# Reshaping an antibody against a HicB family antitoxin

An arginine near the end of the target's chain is the landmark of this site, held by both antibody chains through a salt bridge, backbone hydrogen bonds and aromatic packing. The target is a type II toxin-antitoxin system HicB family antitoxin from unclassified Caudoviricetes, possibly just one domain of it. Every structure and binding effect here is a computer prediction, not a measurement.

Target: MKDSYSTIEVEVLLNEKLQYMGVFGSIRWSEADSCWHGKILGTKHLITYEGDSFEELKRSFKEVVEFTLDRYS

Starting antibody Fv: VH: QVQLQQSGPELVKPGASVKMSCKASGYTLAFYPIGWVKQRTGQGLEWIGEILPELEGSYYNEKFKDKATLTADKSSNTAYMQLSSLTSEDSAVYFCARMNISTLGPFEYWGQGTTVTVSS VL: DIELTQSPASLSASVGETVTITCRASGNIDDRLAWYQQKQGKSPQLLVYKASRLRDGVPSRFSGSGSGTQYSLKINSLQPEDFGSYYCQHLPTSEDWTFGGGTKLEIK

Here is the predicted structure of the unmutated complex.
């Protein structure tokens, strides 16, 4: 499964959440830091991601999801 | 405030096993992966593997999969590494270190190291 | 697996000088690289993650840069406390993690 992630993209859902490989994440903008940020939903862990642009936010979300799935599932 | 306190030095014979501990304070062990790193005297760093205690998931360097066993006790906030079938090549300092998934895993906080000496 | 080659293996420099340590990967590592400092007899300490992100509390005279297969750690205006060894580390999501061989920095 090492290369299967390279062709699957992050979805932006109608309820303004991210989805990738069955994992959901929030989308928030921080005025104070002038950046996007979010956290993984549906878990007790605090796993966060951020980006200076929306595309960077999606990339960061994808990265933390892939890290978690590849190493701990 | 985050601290990882490792158990004391070990002098052991070839062929034996040793189990060392890494007690966490200032945070809840279960929610962060703990990695382990080997360093022989005057040598560089080698990654051994890590464990994420809440999920009971672990990932081993292929080189160490038959040498090291990683466990954790969430109730005592302590991670453990056992090394088996010791040889002189296992004489080293062993570090535990806390990782963070949000930063993709680098070792943020380190224990002070446990020295293992395998006598001939 | 990806191999990391650090250079130089050792170097000496004076307080106030600027030095650069390099880490070359045998293939693209997509900025999944960290830098550590280890002072003699101590545990390593994280300086940089994701190639260029400075850990909170690390002095701004440290910086990481690079992309693809070529990465660098730069230390501006060396201080006496910067003496020690420096290691890069590749942190892929689905493979073993590896450290570079290290660079020993001696202050003249």
């Amino acid at each position: 499964m090492k290369d299967s992630y390279s062709t699957i993209e992050v979805e932006v859902l109608l309820n303004e959440k991210l989805q990738y490989m069955g994992v959901f994440g929030s989308i928030r903008w921080s005025e104070a830091d002038s950046c996007w940020h979010g956290k993984i939903l549906g878990t007790k862990h605090l796993i966060t991601y951020e980006g200076d642009s929306f595309e960077e936010l999606k990339r960061s979300f994808k990265e933390v999801v892939e890290f978690t799935l590849d190493r701990y599932s | 405030q985050v601290q990882l306190q490792q158990s004391g030095p070990e002098l052991v014979k070839p062929g034996a096993s040793v189990k060392m501990s890494c007690k966490a304070s200032g945070y809840t062990l279960a929610f962060y992966p703990i990695g382990w790193v080997k360093q022989r005297t005057g040598q560089g760093l080698e990654w051994i593997g890590e464990i994420l205690p809440e999920l009971e998931g672990s990932y081993y360097n292929e080189k160490f999969k038959d040498k090291a066993t990683l466990t954790a006790d969430k109730s005592s906030n302590t991670a453990y590494m056992q090394l088996s079938s010791l040889t002189s090549e296992d004489s080293a300092v062993y570090f535990c270190a806390r990782m963070n998934i949000s930063t993709l895993g680098p070792f943020e906080y380190w224990g002070q190291g446990t020295t293992v000496t395998v006598s001939s | 697996d990806i191999e990391l080659t650090q250079s130089p293996a050792s170097l000496s420099a004076s307080v106030g000088e600027t030095v650069t340590i390099t880490c070359r990967a045998s293939g693209n590592i997509d900025d999944r690289l960290a830098w550590y400092q280890q002072k003699q007899g101590k545990s390593p300490q994280l300086l940089v993650y994701k190639a260029s992100r400075l850990r909170d509390g690390v002095p701004s005279r440290f910086s990481g840069s690079g992309s693809g297969t070529q990465y660098s750690l730069k230390i501006n205006s060396l201080q006496p406390e910067d003496f020690g060894s420096y290691y890069c580390q590749h942190l892929p999501t689905s493979e073993d993690w590896t450290f570079g061989g290290g660079t020993k920095l001696e202050i003249k």

Numbering is sequential along each chain, and antibody residues are labelled heavy or light. The arginine, target Arg71, shares a helix with Glu63, Val64, Phe67, Asp70 and Tyr72. Nearby, target Lys44 to Ile47 form a loop leading into a strand at Thr48. Each design is built on, and compared with, the best design so far.

## Heavy Glu54→His and Ile101→Phe

Heavy Glu54 in CDR-H2 hydrogen-bonds to target His45, while heavy Ile101 in CDR-H3 nestles among target Ile47, Phe67 and Tyr72. Swapping both is expected to reduce affinity greatly, and both are dropped. No reliable complex emerges. A rigid ring may crowd the isoleucine's niche, but the swaps cannot be separated.

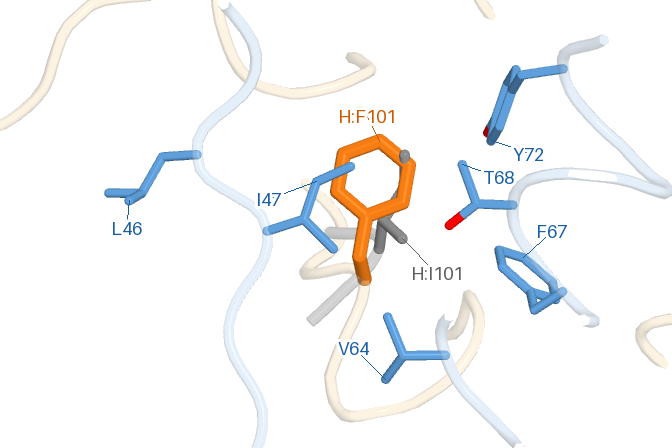
Heavy Ile101→Phe near target Ile47, Phe67 and Tyr72, with the old side chain gray, the new one orange and target residues blue. These views use one predicted model apiece and draw its polar contacts as dashes; the discussion ignores those that don't recur across predictions.

## Heavy Glu54→Ser

Here only the glutamate lying against target His45 changes. The swap is expected to enhance affinity and is kept. Serine preserves the hydrogen bond without the packing, suggesting that a small polar group is enough beside this histidine.

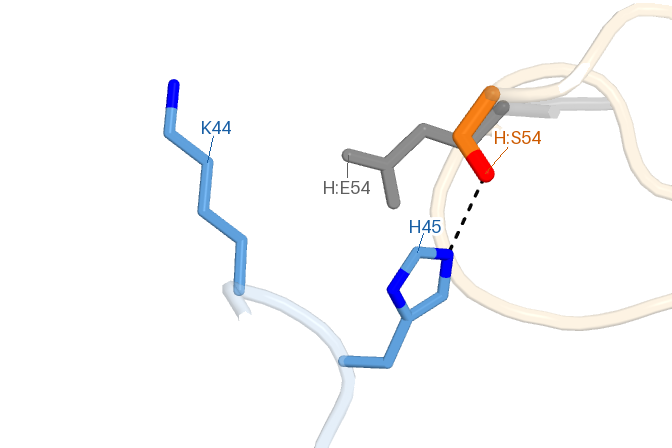
Heavy Glu54→Ser beside target Lys44 and His45.

## Heavy Pro33→Gln and Tyr59→Trp, light Thr93→Tyr

Heavy Pro33 rests on target Tyr72 and heavy Tyr59 on target Arg71. Light Thr93 in CDR-L3 touches target Phe67 and bonds to Arg71 through backbone. A large reduction in affinity is expected, so the set is discarded. The binding mode becomes uncertain, perhaps because three larger side chains crowd the helix.

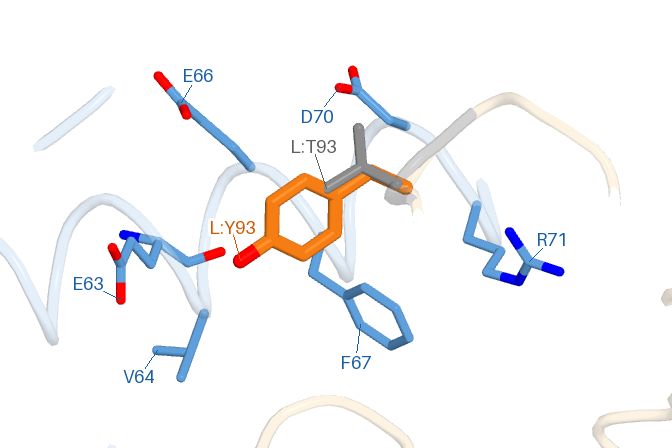
Light Thr93→Tyr, laid onto the earlier pose, near target Phe67, Asp70 and Arg71.

## Light Thr93→Ser

The same threonine, next to target Phe67 and Arg71, loses its methyl group. This design is expected to enhance affinity and becomes the best so far. Serine touches target Phe67 and Asp70 and hydrogen-bonds to the latter; the slimmer side chain may settle more easily against the helix.

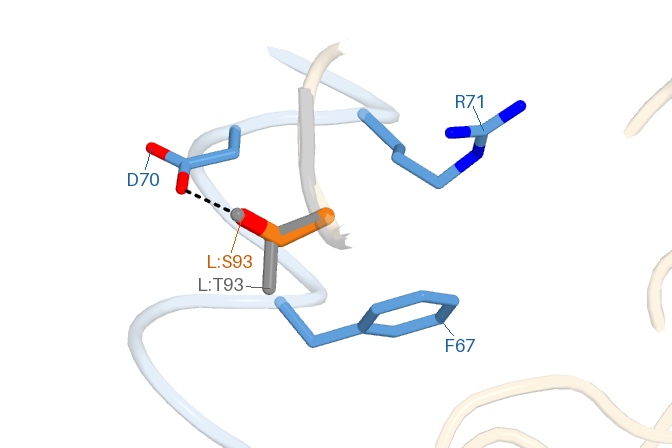
Light Thr93→Ser with target Phe67, Asp70 and Arg71.

## Heavy Tyr59→Asn, Ser102→Ala and Leu104→Val

Heavy Tyr59 flanks target Arg71. In CDR-H3, heavy Ser102 hydrogen-bonds to target Thr48, backbone included, and heavy Leu104 covers target Glu63, Val64 and Phe67. Together the swaps are expected to reduce affinity sharply, and none stays. The antibody cannot be placed with confidence, plausibly because a hydroxyl and two packing surfaces are trimmed at once.

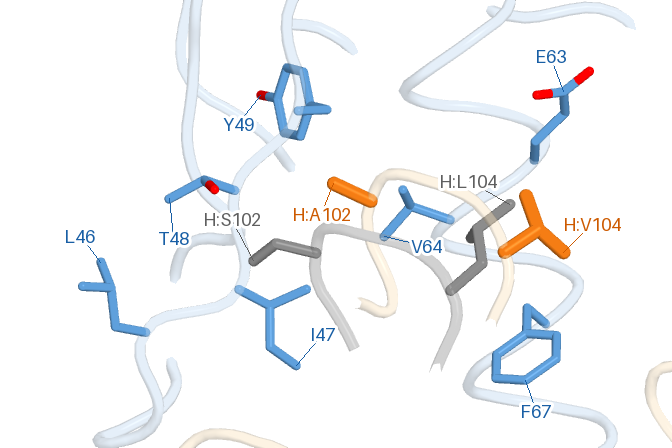
Heavy Ser102→Ala and Leu104→Val near target Thr48, Glu63, Val64 and Phe67.

## Heavy Tyr32→Met

Heavy Tyr32 in CDR-H1 only grazes target Leu46. Methionine is expected to reduce affinity, so tyrosine is restored. The new side chain also just brushes Leu46, and heavy Leu55 gains contact with target Tyr72. Neither explains the loss, though the ring may help shape the antibody loop.

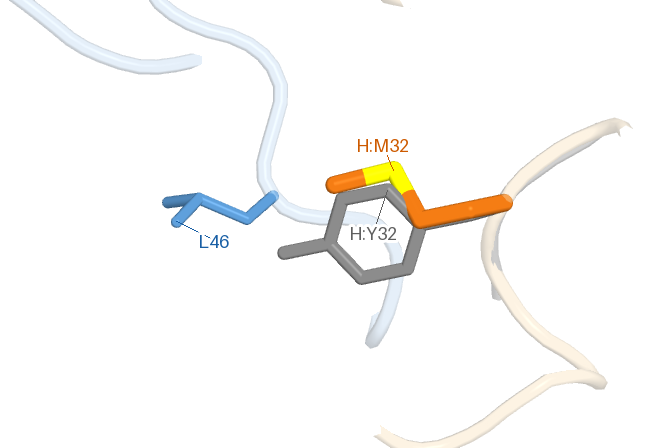
Heavy Tyr32→Met beside target Leu46.

## Heavy Glu108→Asp

This CDR-H3 glutamate has no lasting contact with the target. Shortening it is expected to reduce affinity, and the swap is rejected. Aspartate makes no steady contact either, so any cause is presumably indirect.

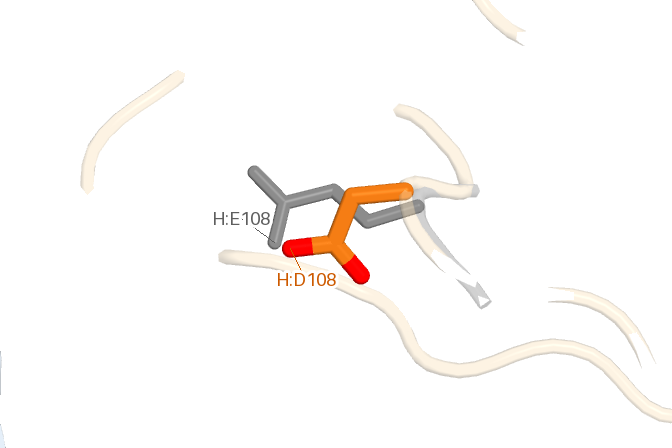
Heavy Glu108→Asp, with no target residue close enough to draw.

## Heavy Phe31→Tyr and Leu104→Ser, light Ser93→Arg

Heavy Phe31 in CDR-H1 lies against target Lys44 and His45, heavy Leu104 against the helix around target Val64, and light Ser93 against target Phe67 and Asp70. The trio is expected to reduce affinity severely and is set aside. No dependable arrangement is found. Losing leucine's hydrophobic cover is one possible cause, and arginine's bulk another.

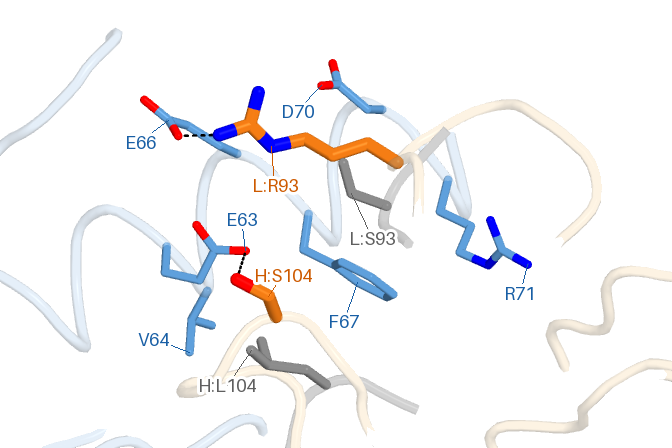
Light Ser93→Arg and heavy Leu104→Ser near target Val64, Phe67, Asp70 and Arg71.

## Heavy Ser102→Ala and Gly105→Arg, light Ser93→Gly

Heavy Ser102 bonds to target Thr48 and light Ser93 to target Asp70, while heavy Gly105 in CDR-H3 skims target Phe67. Reduced affinity is expected, and the best design so far stands.

Both serines' hydrogen bonds vanish, and the arginine reaches Phe67 but brings positive charge near target Arg71. The antibody shifts: heavy Ile101 leaves Phe67 for target His45 and a backbone bond with Thr48, and heavy Leu104 loses target Glu63 and Val64. Repulsion and lost bonds may both contribute.

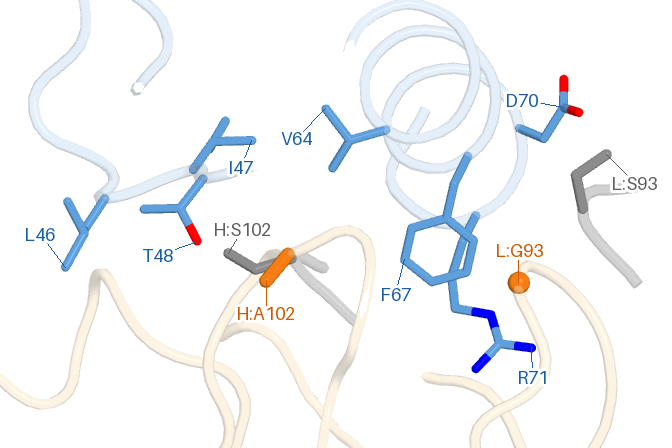
Heavy Ser102→Ala and light Ser93→Gly near target Thr48, Phe67 and Asp70.

## Heavy Ser102→Arg and Gly105→Asn

The serine on target Thr48 and the glycine near target Phe67 both grow. This pair is expected to reduce affinity greatly and goes no further. The complex is poorly defined, perhaps because CDR-H3 lacks room for the added atoms.

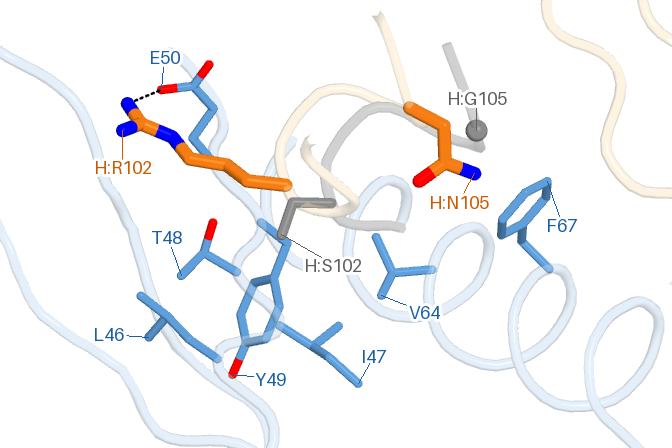
Heavy Ser102→Arg and Gly105→Asn near target Thr48, Val64 and Phe67.

## Heavy Ser102→Leu

Now the partner of target Thr48 changes alone. Leucine is expected to reduce affinity steeply, so serine remains. No trustworthy complex forms. Like alanine and arginine, leucine lacks the short hydroxyl that seems to anchor CDR-H3 to the strand, and it adds bulk too.

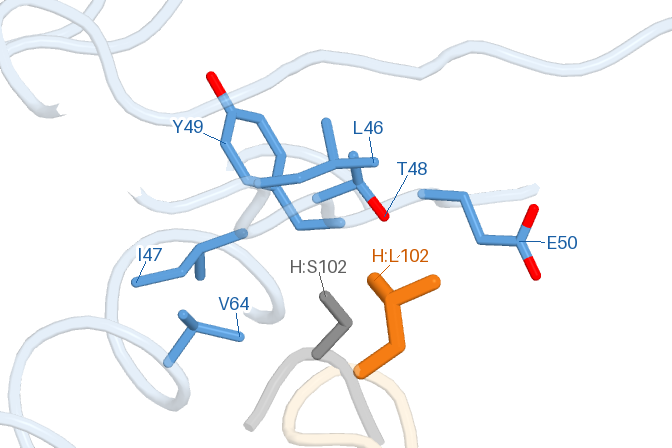
Heavy Ser102→Leu near target Ile47, Thr48 and Tyr49.

## Heavy Ile101→Met, light Glu95→Asp

Heavy Ile101 sits among target Ile47, Phe67 and Tyr72, and light Glu95 in CDR-L3 makes a backbone hydrogen bond to target Arg71. The expected reduction in affinity is large, and neither swap is retained. Aspartate keeps that bond, whereas methionine trades Phe67 for target His45. This hints that isoleucine's branched shape fits better, though aspartate may share the blame.

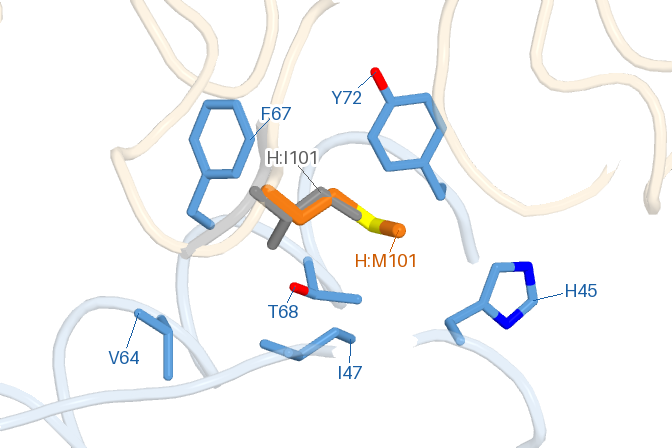
Heavy Ile101→Met among target His45, Ile47, Phe67 and Tyr72.

## Heavy Ile101→Phe and Gly105→Gln, light Tyr49→Phe

Heavy Ile101 and Gly105 both border target Phe67, and framework residue light Tyr49 grazes target Glu50. These swaps are expected to reduce affinity drastically and are abandoned. The binding mode is again unresolved. Crowding at heavy 101 would fit both phenylalanine designs, but neither isolates it.

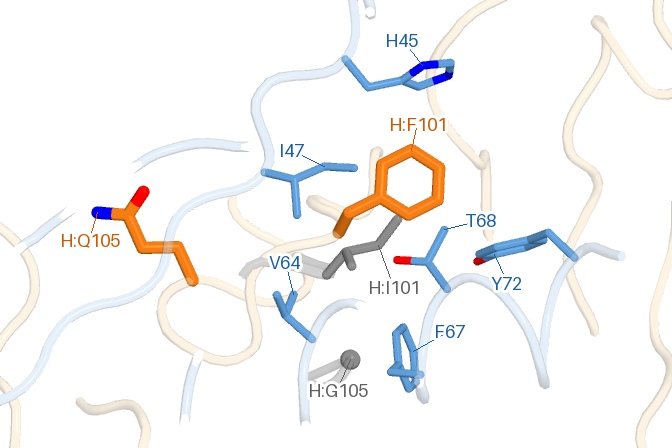
Heavy Ile101→Phe and Gly105→Gln near target Ile47, Phe67 and Tyr72.

## Heavy Ser54→Phe

Heavy Ser54 hydrogen-bonds to target His45. A ring here is expected to reduce affinity greatly, and serine stays. Phenylalanine leans on the histidine but cannot make that bond, suggesting that bulk is a poor substitute for a compact polar partner.

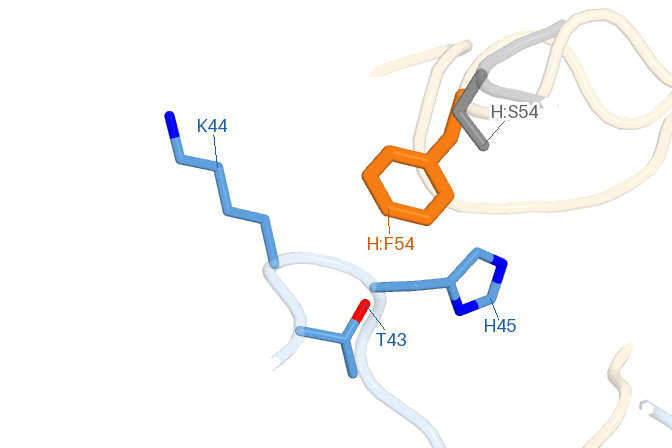
Heavy Ser54→Phe beside target Thr43, Lys44 and His45.

## Heavy Tyr32→Phe, light Trp97→Phe

Heavy Tyr32 brushes target Leu46, and light Trp97 in CDR-L3 contacts target Phe67 and Arg71. The two phenylalanines are expected to enhance affinity and are carried forward.

Heavy Phe32 now meets Leu46 fully, and light Phe97 keeps both partners. Heavy Glu50 settles against Arg71 and heavy Leu55 against target Tyr72, while light Ser93 loses its hydrogen bond to target Asp70. Smaller aromatics may allow a closer fit, though neither can be credited alone.

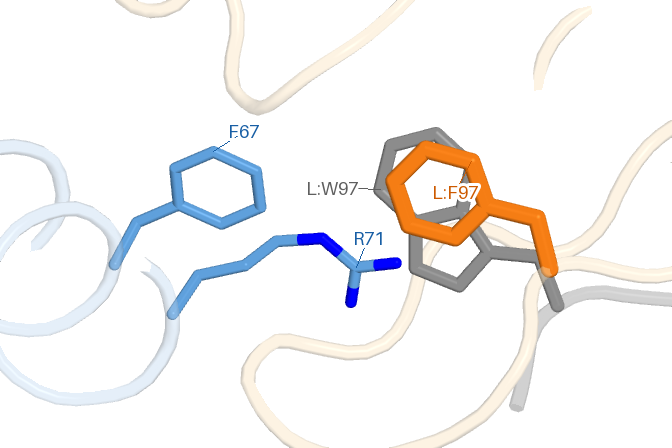
Light Trp97→Phe against target Phe67 and Arg71.

## Heavy Phe31→Glu, Gly57→Ser and Phe107→Met

Heavy Phe31 touches target Lys44 and His45; heavy Gly57 in CDR-H2 and Phe107 in CDR-H3 have no steady target contact. Enhanced affinity is expected, and all three swaps are adopted.

Heavy Glu31 forms a backbone-to-backbone hydrogen bond with target Leu46, heavy Ser57 reaches target Tyr72, and heavy Met107 still has no steady partner. Heavy Ser54 and Leu55 close on His45, the leucine leaving Tyr72. The gain may reflect better seating against the target loop, but no swap is isolated.

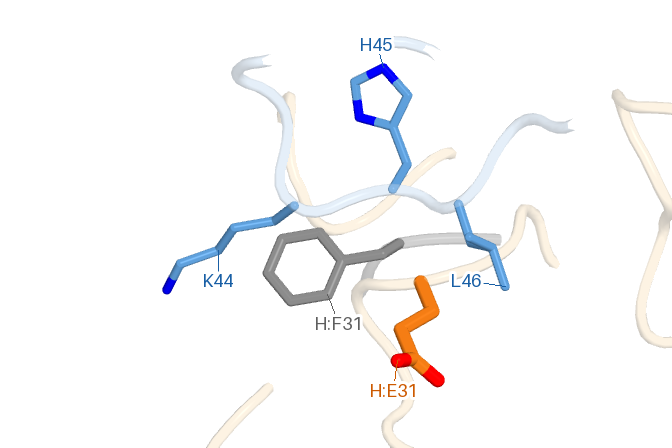
Heavy Phe31→Glu beside target Lys44, His45 and Leu46.

## Light Glu95→Gly

Light Glu95 holds target Arg71 through a backbone hydrogen bond. Removing its side chain is expected to reduce affinity, so glutamate is kept. The bond survives, leaving the loss unexplained by contacts; glycine may loosen CDR-L3.

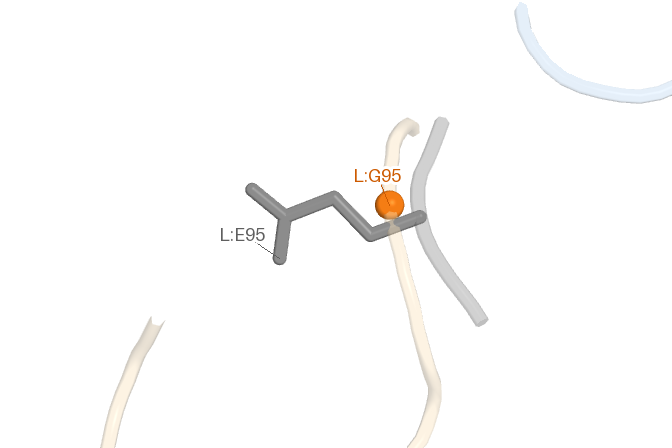
Light Glu95→Gly, with no target residue close enough to draw.

## The best design overall

The best design carries heavy Phe31→Glu, Tyr32→Phe, Glu54→Ser, Gly57→Ser and Phe107→Met, with light Thr93→Ser and Trp97→Phe. Together they are expected to enhance affinity greatly over the start, and the interface is predicted with confidence.

Final Fv: VH: QVQLQQSGPELVKPGASVKMSCKASGYTLAEFPIGWVKQRTGQGLEWIGEILPSLESSYYNEKFKDKATLTADKSSNTAYMQLSSLTSEDSAVYFCARMNISTLGPMEYWGQGTTVTVSS VL: DIELTQSPASLSASVGETVTITCRASGNIDDRLAWYQQKQGKSPQLLVYKASRLRDGVPSRFSGSGSGTQYSLKINSLQPEDFGSYYCQHLPSSEDFTFGGGTKLEIK

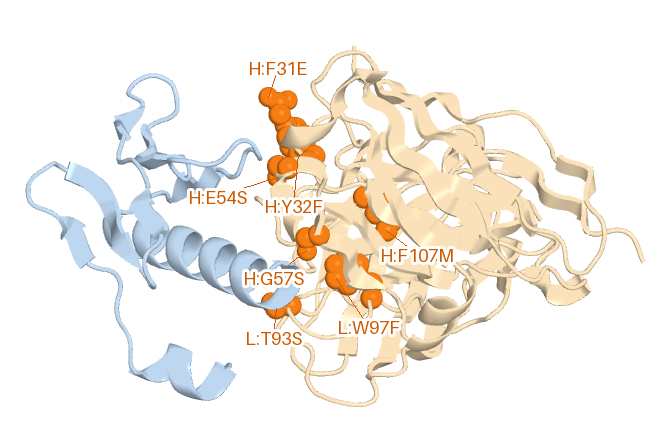
The final complex, target pale blue and antibody pale orange, with side chains that differ from the start as orange spheres.

## What this target wants

Around target Arg71, the predictions favor an acid at heavy 50 for the salt bridge, aromatics at heavy 59 and light 97, and backbone hydrogen bonds from light 92 and 95. Heavy Glu50 also bonds to target Tyr72, which heavy Pro33, Leu52 and Ser57 surround, though these roles are not tested singly.

The hydrophobic patch around target Phe67 appears to suit branched side chains, heavy Ile101 and Leu104, while target Leu46 takes a phenylalanine at heavy 32 and a backbone bond from heavy 31. Serine is favored at heavy 102 for target Thr48, heavy 54 for target His45, and light 93 beside target Asp70.

The predictions most clearly disfavor bulky hydrophobic groups at heavy 54 and 102. Combined swaps also caution against replacing heavy Ile101, shrinking heavy Leu104 or enlarging heavy Gly105, where arginine puts like charge near target Arg71. Heavy Glu108 and light Glu95 are best retained, although their contacts do not show why.